Nanobody design against dihydroorotate dehydrogenase from Alphaproteobacteria

Target sequence: MQGVCLIYTCWPNADTAGQAAARVVEEGLCACANILPGMTSVYRWQGEIETGQECVALFKTSIAGAPALRERLLALHPHDEPAILALPVDASASSASFLDWVVAHSAGS

Starting nanobody, numbered sequentially along the chain: QVQLVESGGGLVQAGGSLRLSCAASGFTVSSYSMYWYRQAPGKEREWVAAIYKHDDTAEYADSVKGRFTISRDNAKNTVYLQMNSLKPEDTAVYYCYVVVDTNYWGQGTQVTVSA

In silico complex, binder last:
Amino acid sequence: MQGVCLIYTCWPNADTAGQAAARVVEEGLCACANILPGMTSVYRWQGEIETGQECVALFKTSIAGAPALRERLLALHPHDEPAILALPVDASASSASFLDWVVAHSAGS
Amino acid sequence: QVQLVESGGGLVQAGGSLRLSCAASGFTVSSYSMYWYRQAPGKEREWVAAIYKHDDTAEYADSVKGRFTISRDNAKNTVYLQMNSLKPEDTAVYYCYVVVDTNYWGQGTQVTVSA
């Protein structure tokens, strides 16, 4: 079974996330993406705790396809150092038919 | 029906060059993003290069940047991988890949780089 991962990403807003998601799905880099608008980020910057309003996008792709997706998302992202994190999926605890579908629609074998 | 046929592999000395070809049928290469992957014995298949449909730009894995170039010839419906400054670590079966209605892989072409 080819492994699957979720790519967790943060975007300035849902429009930029949606444009990138549409592009990478159409390009075959991932099977689908979920866009979750309305995320509040909290972080330390220069000694201060800051908050910002952002959007989360989750991309479902194969482990084999994840590096190509990461490079494409980096190229499409408006920020220089965006949050892009790969989260492996536990195949034994997941729907086998859904995992197969993800692999068939991404760079998997 | 969609088919991808790789060719151009072979045995080469370290520091040498090879050009791989991926002849496509059943779709137009200019209308889809195209990819090269490789698989060394005992390892997982890994991405090597991509050429994207929307902006026709190319991207590469860190291990091959500056040495490999992906390109396409729309008249011949063919994608190429020019591989320069080859290293023994580049030894692998190289696969062409596309998603049209579903994913498609070629059969692969063997590249062997001797020290």

All structures and outcomes here are model predictions, and none has been measured.

Step 1, p.Val99Pro/p.Asp101Tyr: predicted binding deteriorates versus the parent sequence, here the starting nanobody. In the binder's CDR3, Val99 rests against target Gly28, and Asp101 only grazes target His105. The variant has no reliable pose, so its contacts are unknown. Proline restricts the backbone and may distort the loop, although the bulky tyrosine could also be responsible.

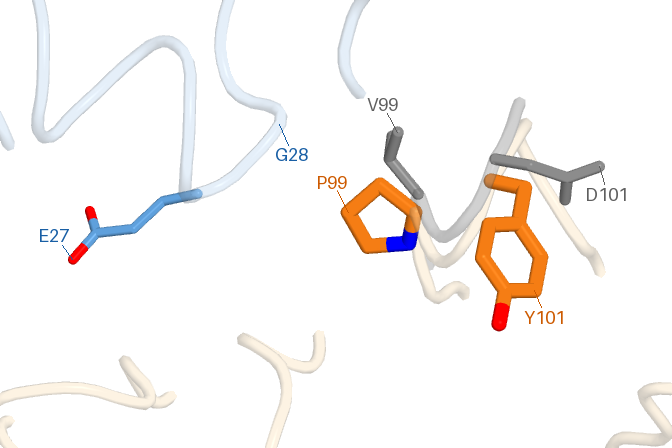
The p.Val99Pro/p.Asp101Tyr mutations near target Glu27 and Gly28, with old side chains in gray, new ones in orange and target residues in blue. Each close-up shows one of several predicted models, with close polar atoms joined by dashes; the text follows the consensus of the predictions, so the two can differ.

With p.Ser33Tyr/p.Tyr52Phe in step 2, the predicted affinity of the binder for the target falls. Ser33 in the binder's CDR1 and Tyr52 in CDR2 both lie against target Glu27, and Tyr52 also meets target Arg72. The variant cannot be placed with confidence. A ring at 33 may crowd this charged patch, while phenylalanine at 52 offers it no polar group. The parent stays.

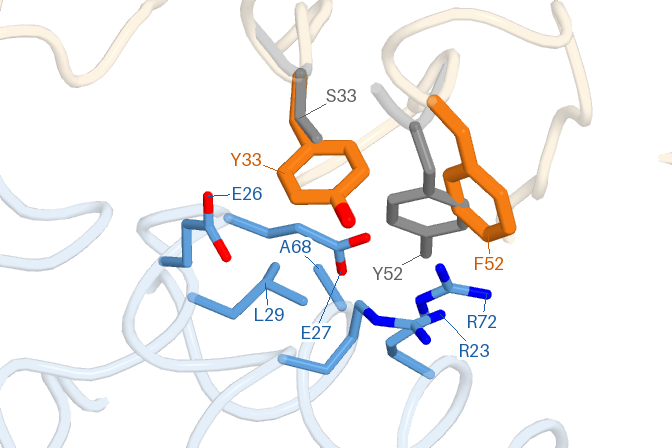
The p.Ser33Tyr/p.Tyr52Phe variant laid onto the parent's pose, near target Glu26, Glu27 and Arg72.

In step 3, it would seem that p.Ser33Tyr/p.Thr57Gln/p.Tyr97Leu leaves predicted affinity lower. Binder Ser33 again gives way to a ring, and CDR2 Thr57 has only a glancing contact with target Arg72 to lose. CDR3 Tyr97 hydrogen-bonds to the backbone of target Ser106 and Ala107, which a leucine side chain cannot do. That is a plausible cost, but no dependable pose emerges to confirm it.

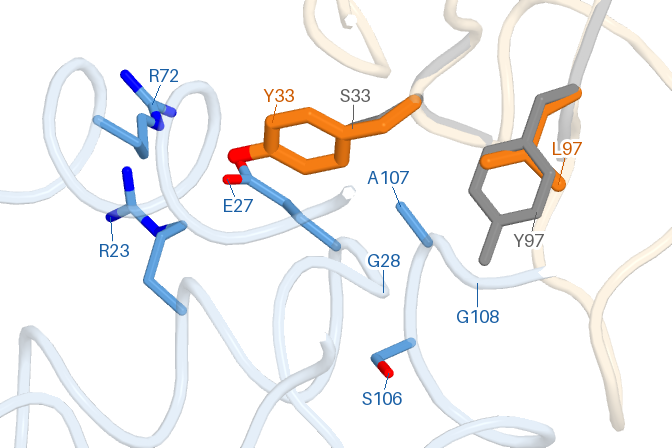
The p.Ser33Tyr and p.Tyr97Leu mutations laid onto the parent's pose, near target Glu27, Ser106 and Ala107.

Bottom line on step 4, p.His54Arg/p.Thr57Ser/p.Asn103Pro: poorer predicted binding. Binder His54, in CDR2, hydrogen-bonds to target Glu26 and touches Arg23 and Glu27, while Thr57 is peripheral. CDR3 Asn103 bonds to the backbone of target Val103 and Gly108 and pairs backbone to backbone with Ala104. Proline has neither a side-chain amide nor a backbone NH, which may explain why the variant's placement is uncertain.

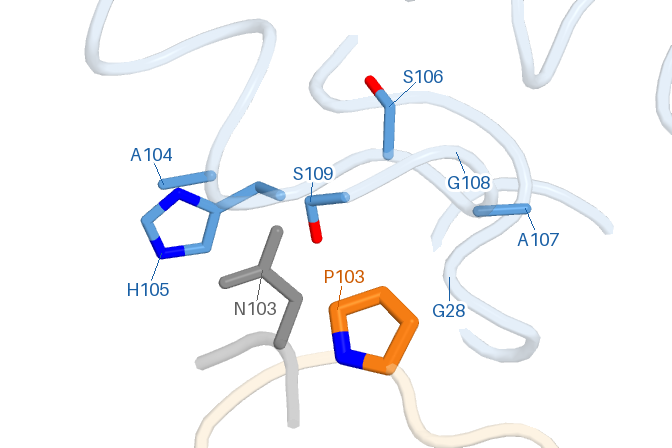
The p.Asn103Pro mutation beside target Ala104, Ser106 and Gly108.

Step 5, p.Tyr52Phe/p.Tyr97Arg: modelled binding weakens relative to the parent sequence. The binder loses the hydroxyl of Tyr52, which sits by target Glu27 and Arg72, and the ring of Tyr97, which lies on target Ala107. Arginine can donate hydrogen bonds, but may be too long and flexible to reproduce tyrosine's fit. No trustworthy pose results, and the starting nanobody remains the parent.

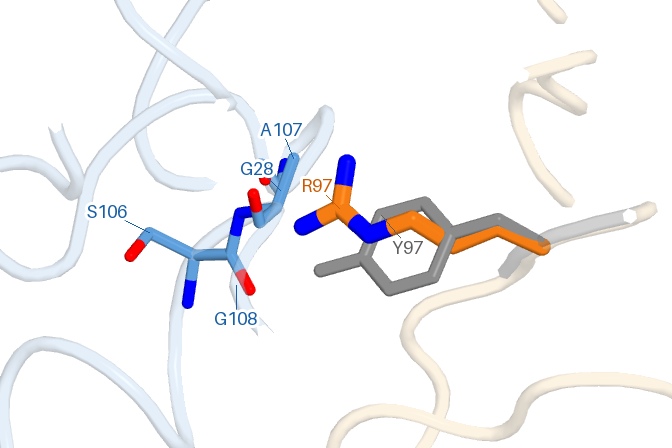
The p.Tyr97Arg mutation laid onto the parent's pose, near target Gly28, Ser106 and Ala107.

With p.Tyr35Val/p.Thr57Glu/p.Ala58Thr in step 6, predicted affinity rises sharply, and the pose shifts. In the binder's CDR1, Tyr35 bonds to the backbone of target Glu27 and touches Leu29, whereas the smaller Val35 simply rests on Glu27. In CDR2, Glu57 forms a salt bridge with target Arg23, and position 58 has no steady contact before or after.

Elsewhere, binder Ser33 gains packing and a hydrogen bond with target Glu26, and framework Tyr37 reaches target Leu29. Framework Trp47 leaves target Pro67, Ala68 and Glu71. Removing the ring at 35 may let the binder settle differently, though no mutation is tested alone. All three carry forward into the new parent sequence.

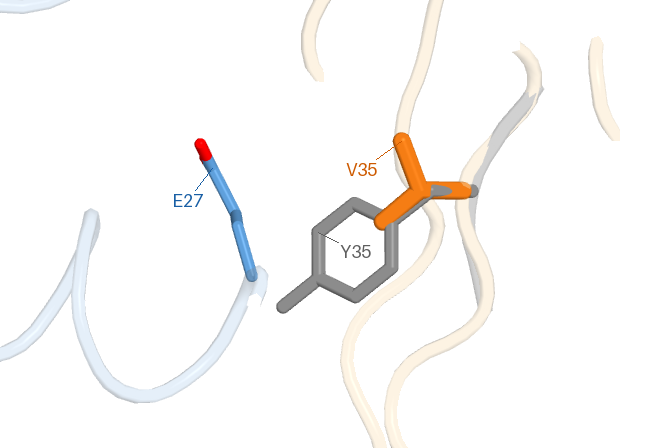
The p.Tyr35Val mutation beside target Glu27, with the old binder laid onto the new pose.

In step 7, it would seem that p.Tyr52Val/p.Asp101Gly leaves predicted affinity much lower. Binder Tyr52 now lies across target Arg23, Glu26 and Glu27 and hydrogen-bonds to Glu27 and Arg72. Valine has neither the reach nor the hydroxyl for this. Binder Asp101 makes a backbone hydrogen bond to target His105, which glycine could keep in principle, though it may loosen the loop. The variant finds no convincing pose.

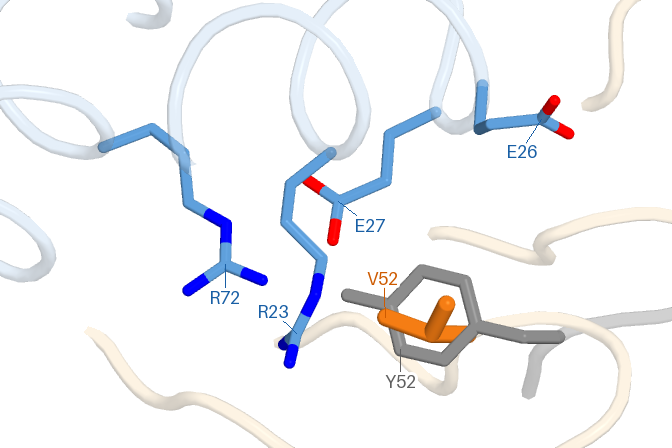
The p.Tyr52Val mutation among target Arg23, Glu26, Glu27 and Arg72.

Bottom line on step 8, p.Val35Tyr/p.Glu57Ser/p.Asn103Pro: far poorer predicted binding. The binder regains a large ring beside target Glu27 and loses the carboxylate that pairs with target Arg23. It also gives up Asn103, now bonded to the backbone of target Val103, Ala104 and Ser106. Without a reliable pose, the cost cannot be divided among the three.

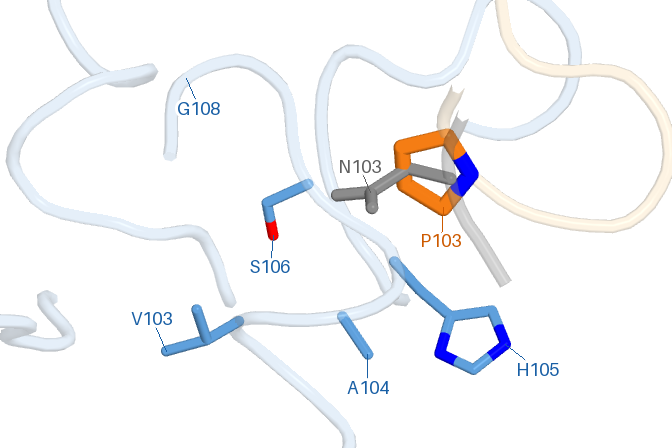
The p.Asn103Pro mutation beside target Val103, Ala104 and Ser106.

Step 9, p.His54Tyr/p.Glu57Ser: predicted binding improves over the parent sequence. Neither histidine nor tyrosine at binder position 54 holds a steady target contact, and Ser57 gives up the salt bridge to target Arg23 without replacing it. The contacts do not explain the gain. They do suggest that this bridge is dispensable, and that the loss in step 8 owes more to the other mutations there. Tyr54 and Ser57 join the parent.

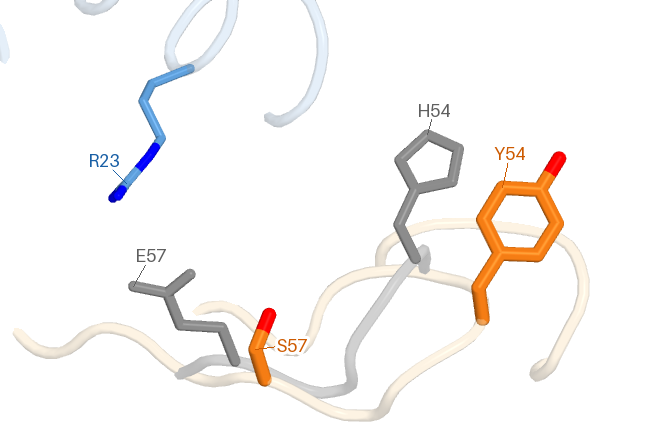
The p.His54Tyr/p.Glu57Ser mutations, with target Arg23.

With p.Glu59Leu/p.Val99Arg in step 10, modelled affinity falls steeply. Glu59, in the binder's CDR2, packs against target Arg23 and forms a salt bridge with it, a pairing leucine cannot make. Binder Val99 sits against target His105, where a long, charged arginine may not fit. Either could account for the lack of a dependable pose.

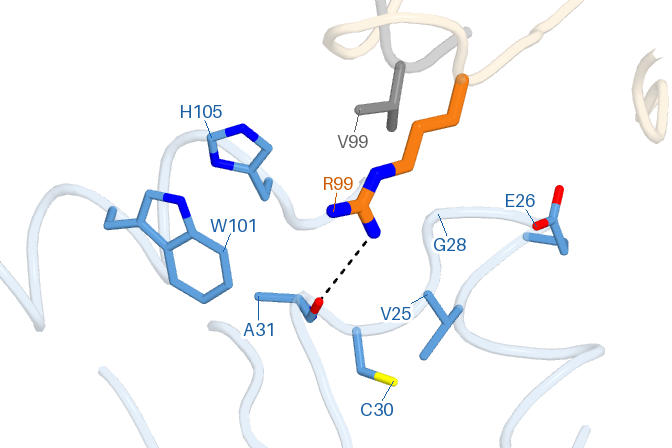
The p.Val99Arg mutation near target Glu26, Gly28 and His105.

In step 11, it would seem that p.Asp101Asn/p.Thr102Ile leaves predicted affinity lower. Binder Asn101 keeps the backbone hydrogen bond that Asp101 makes to target His105. Next to it in CDR3, Thr102 hydrogen-bonds to the backbone of target Ala104, whereas Ile102 only packs against that residue. Hydrophobic contact appears a poor substitute for the bond, although the lost charge at 101 may also matter. The parent is unchanged.

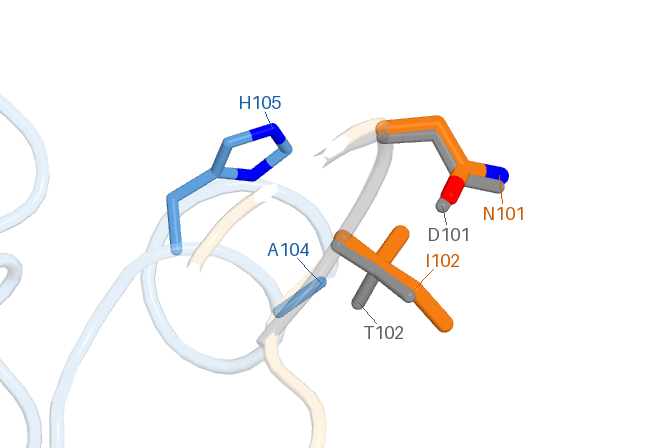
The p.Asp101Asn/p.Thr102Ile mutations beside target Ala104 and His105.

Bottom line on step 12, p.Tyr52Gly/p.Lys53Phe/p.Asn103Gln: much poorer predicted binding. Glycine removes the binder ring that spans target Arg23, Glu26 and Glu27. Phenylalanine replaces CDR2 Lys53, which just brushes target Glu26. Glutamine keeps the amide of binder Asn103 but extends it by one carbon, perhaps too far for the backbone of target Val103, Ala104 and Ser106. The variant's position on the target is unresolved.

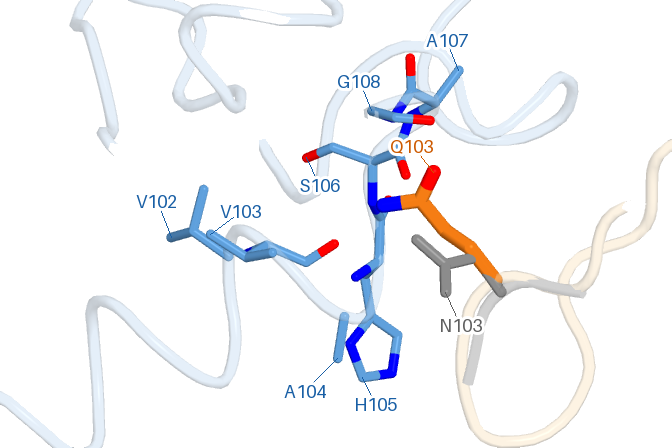
The p.Asn103Gln mutation laid onto the parent's pose, near target Val103, Ala104 and Ser106.

Step 13, p.Val35Tyr/p.Asn103Asp: predicted binding deteriorates greatly versus the parent sequence, and no credible pose remains. Aspartate matches the shape of binder Asn103, but its side chain cannot donate hydrogen bonds to the target's backbone carbonyls. Tyrosine at binder position 35 may also crowd target Glu27 in the shifted pose. As in step 8, both positions change together, so their effects are inseparable.

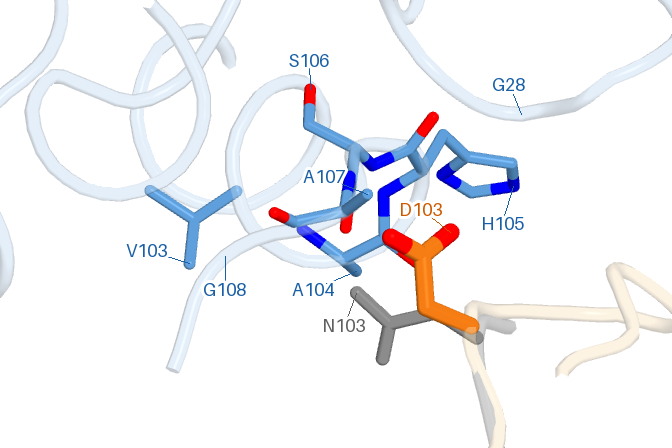
The p.Asn103Asp mutation laid onto the parent's pose, near target Val103, Ala104 and Ser106.

With p.Tyr52Arg/p.Tyr97Phe/p.Asn103Arg in step 14, expected affinity drops a long way. Binder Tyr97 packs against target Gly28 and Ala107 and bonds to the backbone of both, and of Ser106. Phenylalanine keeps the ring but not the hydroxyl. Arginine at binder 52 brings positive charge toward target Arg23, and at binder 103 it is far longer than the asparagine lying on target Ala104. Three well-connected residues change at once, and the model offers no firm placement.

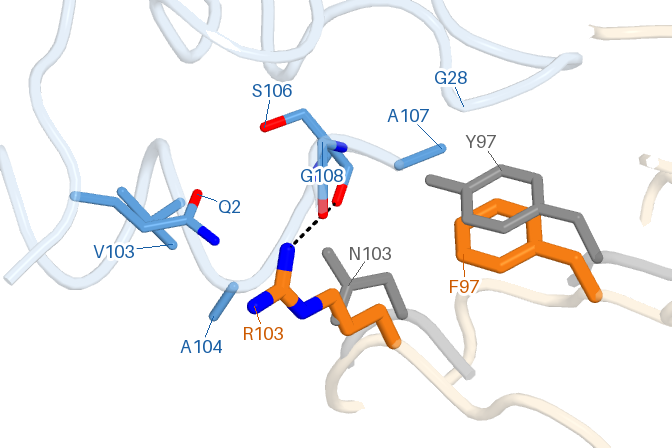
The p.Tyr97Phe and p.Asn103Arg mutations near target Gly28, Ala104, Ser106 and Ala107.

In step 15, it would seem that p.Lys53Arg/p.Glu59Asp leaves predicted affinity higher. Both CDR2 mutations preserve charge. Where binder Lys53 hardly reaches target Glu26, Arg53 forms a salt bridge with it. Where binder Glu59 packs on and pairs with target Arg23, the shorter Asp59 bridges both Arg23 and Arg72. Better placement of the charges probably explains the gain, though the share of each is unknown. Both enter the parent sequence.

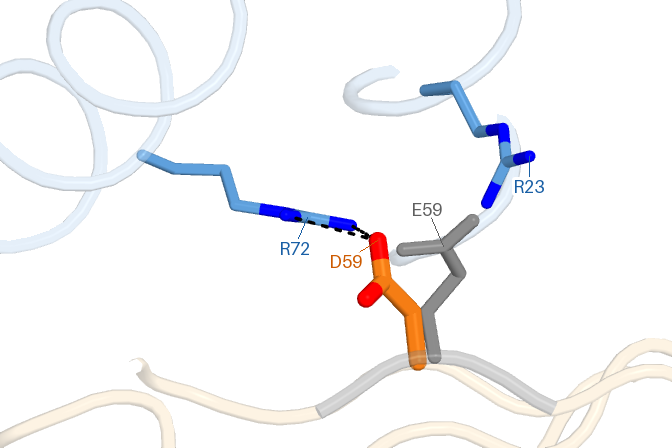
The p.Glu59Asp mutation with target Arg23 and Arg72.

Bottom line on step 16, p.Val35Asp/p.Asp59Gly/p.Asn103Trp: far weaker predicted binding. Aspartate at binder 35 would put a negative charge against target Glu27, where valine is neutral. Glycine at 59 removes the carboxylate shared by target Arg23 and Arg72. Tryptophan at 103 replaces a compact amide with a large ring beside target Ala104. Each is a plausible liability, and no reliable pose is available to distinguish them.

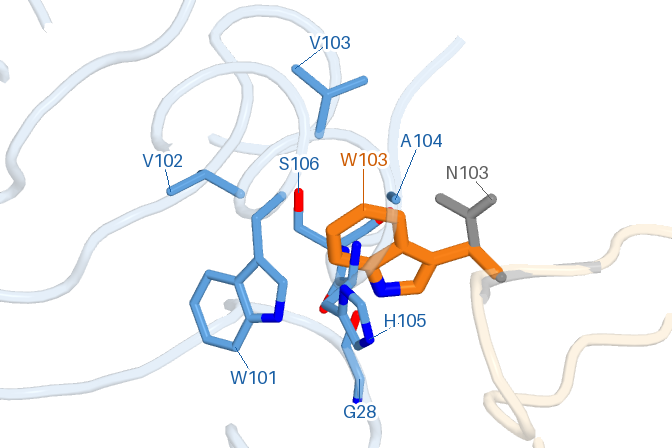
The p.Asn103Trp mutation laid onto the parent's pose, near target Val103, Ala104 and His105.

Step 17, p.Arg53Val/p.Asp59Arg/p.Thr102Val: modelled binding deteriorates severely versus the parent sequence. Valine at binder 53 cannot pair with target Glu26, and arginine at 59 would face the like charges of target Arg23 and Arg72. Valine at 102 mimics threonine's shape without its hydroxyl, and so, like isoleucine in step 11, may lose the bond to target Ala104. The variant is not placed with any confidence.

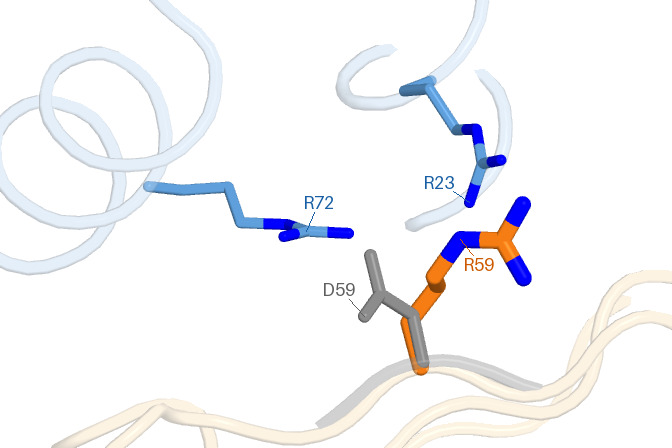
The p.Asp59Arg mutation laid onto the parent's pose, with target Arg23 and Arg72.

With p.Ser33Val/p.Tyr52His in step 18, predicted affinity falls substantially. Binder Ser33 hydrogen-bonds to target Glu26, which valine's side chain cannot do. Histidine at binder 52 is aromatic and polar, but probably too short to reach both target Glu27 and Arg72 as tyrosine does. These remain inferences, since the pose is uncertain.

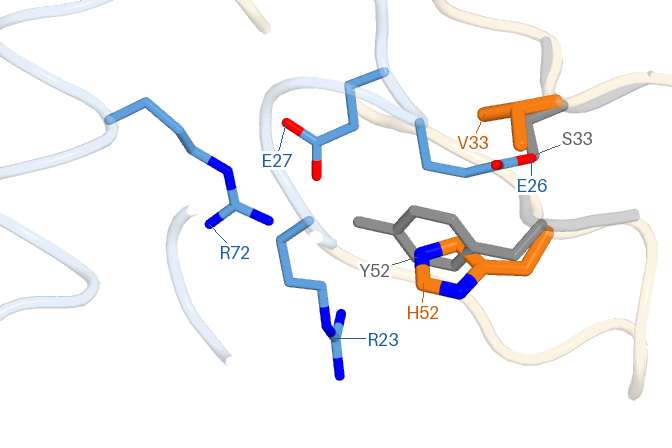
The p.Ser33Val/p.Tyr52His variant laid onto the parent's pose, near target Arg23, Glu26, Glu27 and Arg72.

In step 19, it would seem that p.Ser33Asn/p.Tyr54Phe/p.Tyr97Asn leaves predicted affinity far lower, with no dependable pose. Binder Tyr54 only skims target Glu26, so its hydroxyl is the least likely cause. Asparagine is polar, but at binder 33 it may be too large for serine's place against Glu26. At 97 it lacks the ring and reach that link tyrosine to target Gly28, Ser106 and Ala107.

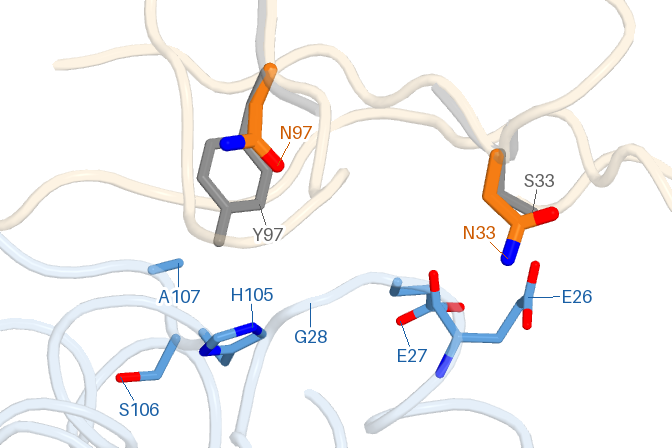
The p.Ser33Asn and p.Tyr97Asn mutations laid onto the parent's pose, near target Glu26, Gly28, Ser106 and Ala107.

The best design overall comes from step 15 and differs from the start by p.Tyr35Val/p.Lys53Arg/p.His54Tyr/p.Thr57Ser/p.Ala58Thr/p.Glu59Asp. Its predicted binding is far better than the starting nanobody's, and its modelled interface is moderately confident.

Final sequence: QVQLVESGGGLVQAGGSLRLSCAASGFTVSSYSMVWYRQAPGKEREWVAAIYRYDDSTDYADSVKGRFTISRDNAKNTVYLQMNSLKPEDTAVYYCYVVVDTNYWGQGTQVTVSA

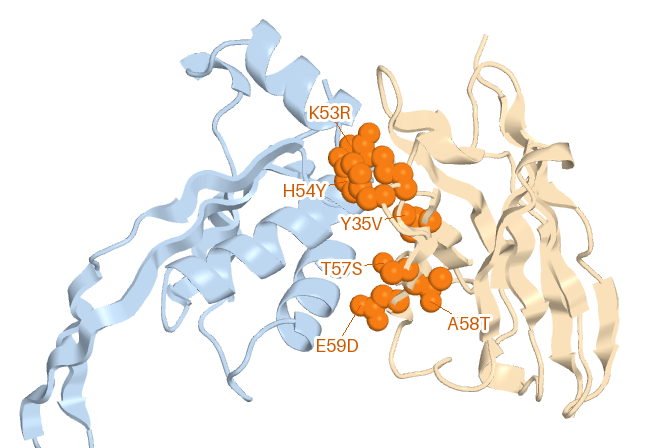
The whole final complex, with the target in pale blue, the binder in pale orange and side chains that differ from the start as orange spheres.

The predictions favor a binder that matches the target's charged helical patch. That means arginine at binder 53 for target Glu26, aspartate at 59 for target Arg23 and Arg72, and tyrosine at 52 lying across the patch and bonding to Glu27 and Arg72. Beside them, the binder does best with a small hydroxyl at 33 and a compact, neutral valine at 35. Its framework residues Tyr37, Glu44, Trp47 and Trp105 add contacts with target Glu27, Leu29, Pro67, Arg72, Ala107 and Gly108, but none is varied here.

Along the target's C-terminal stretch, the predictions favor hydrogen bonds to exposed backbone. Binder Tyr97, Asp101, Thr102 and Asn103 supply them, with Val99 resting on target His105. Binder positions 54, 57 and 58 have little direct role in the final interface.

The changes to avoid are those that remove or reverse the charge at binder 59, enlarge 33 or 35, replace the tyrosines at 52 and 97, put a hydrophobic residue at 102, or alter Val99 or Asn103. Every step combines mutations, so these preferences rest on recurring patterns and modelled contacts, with no single position tested in isolation.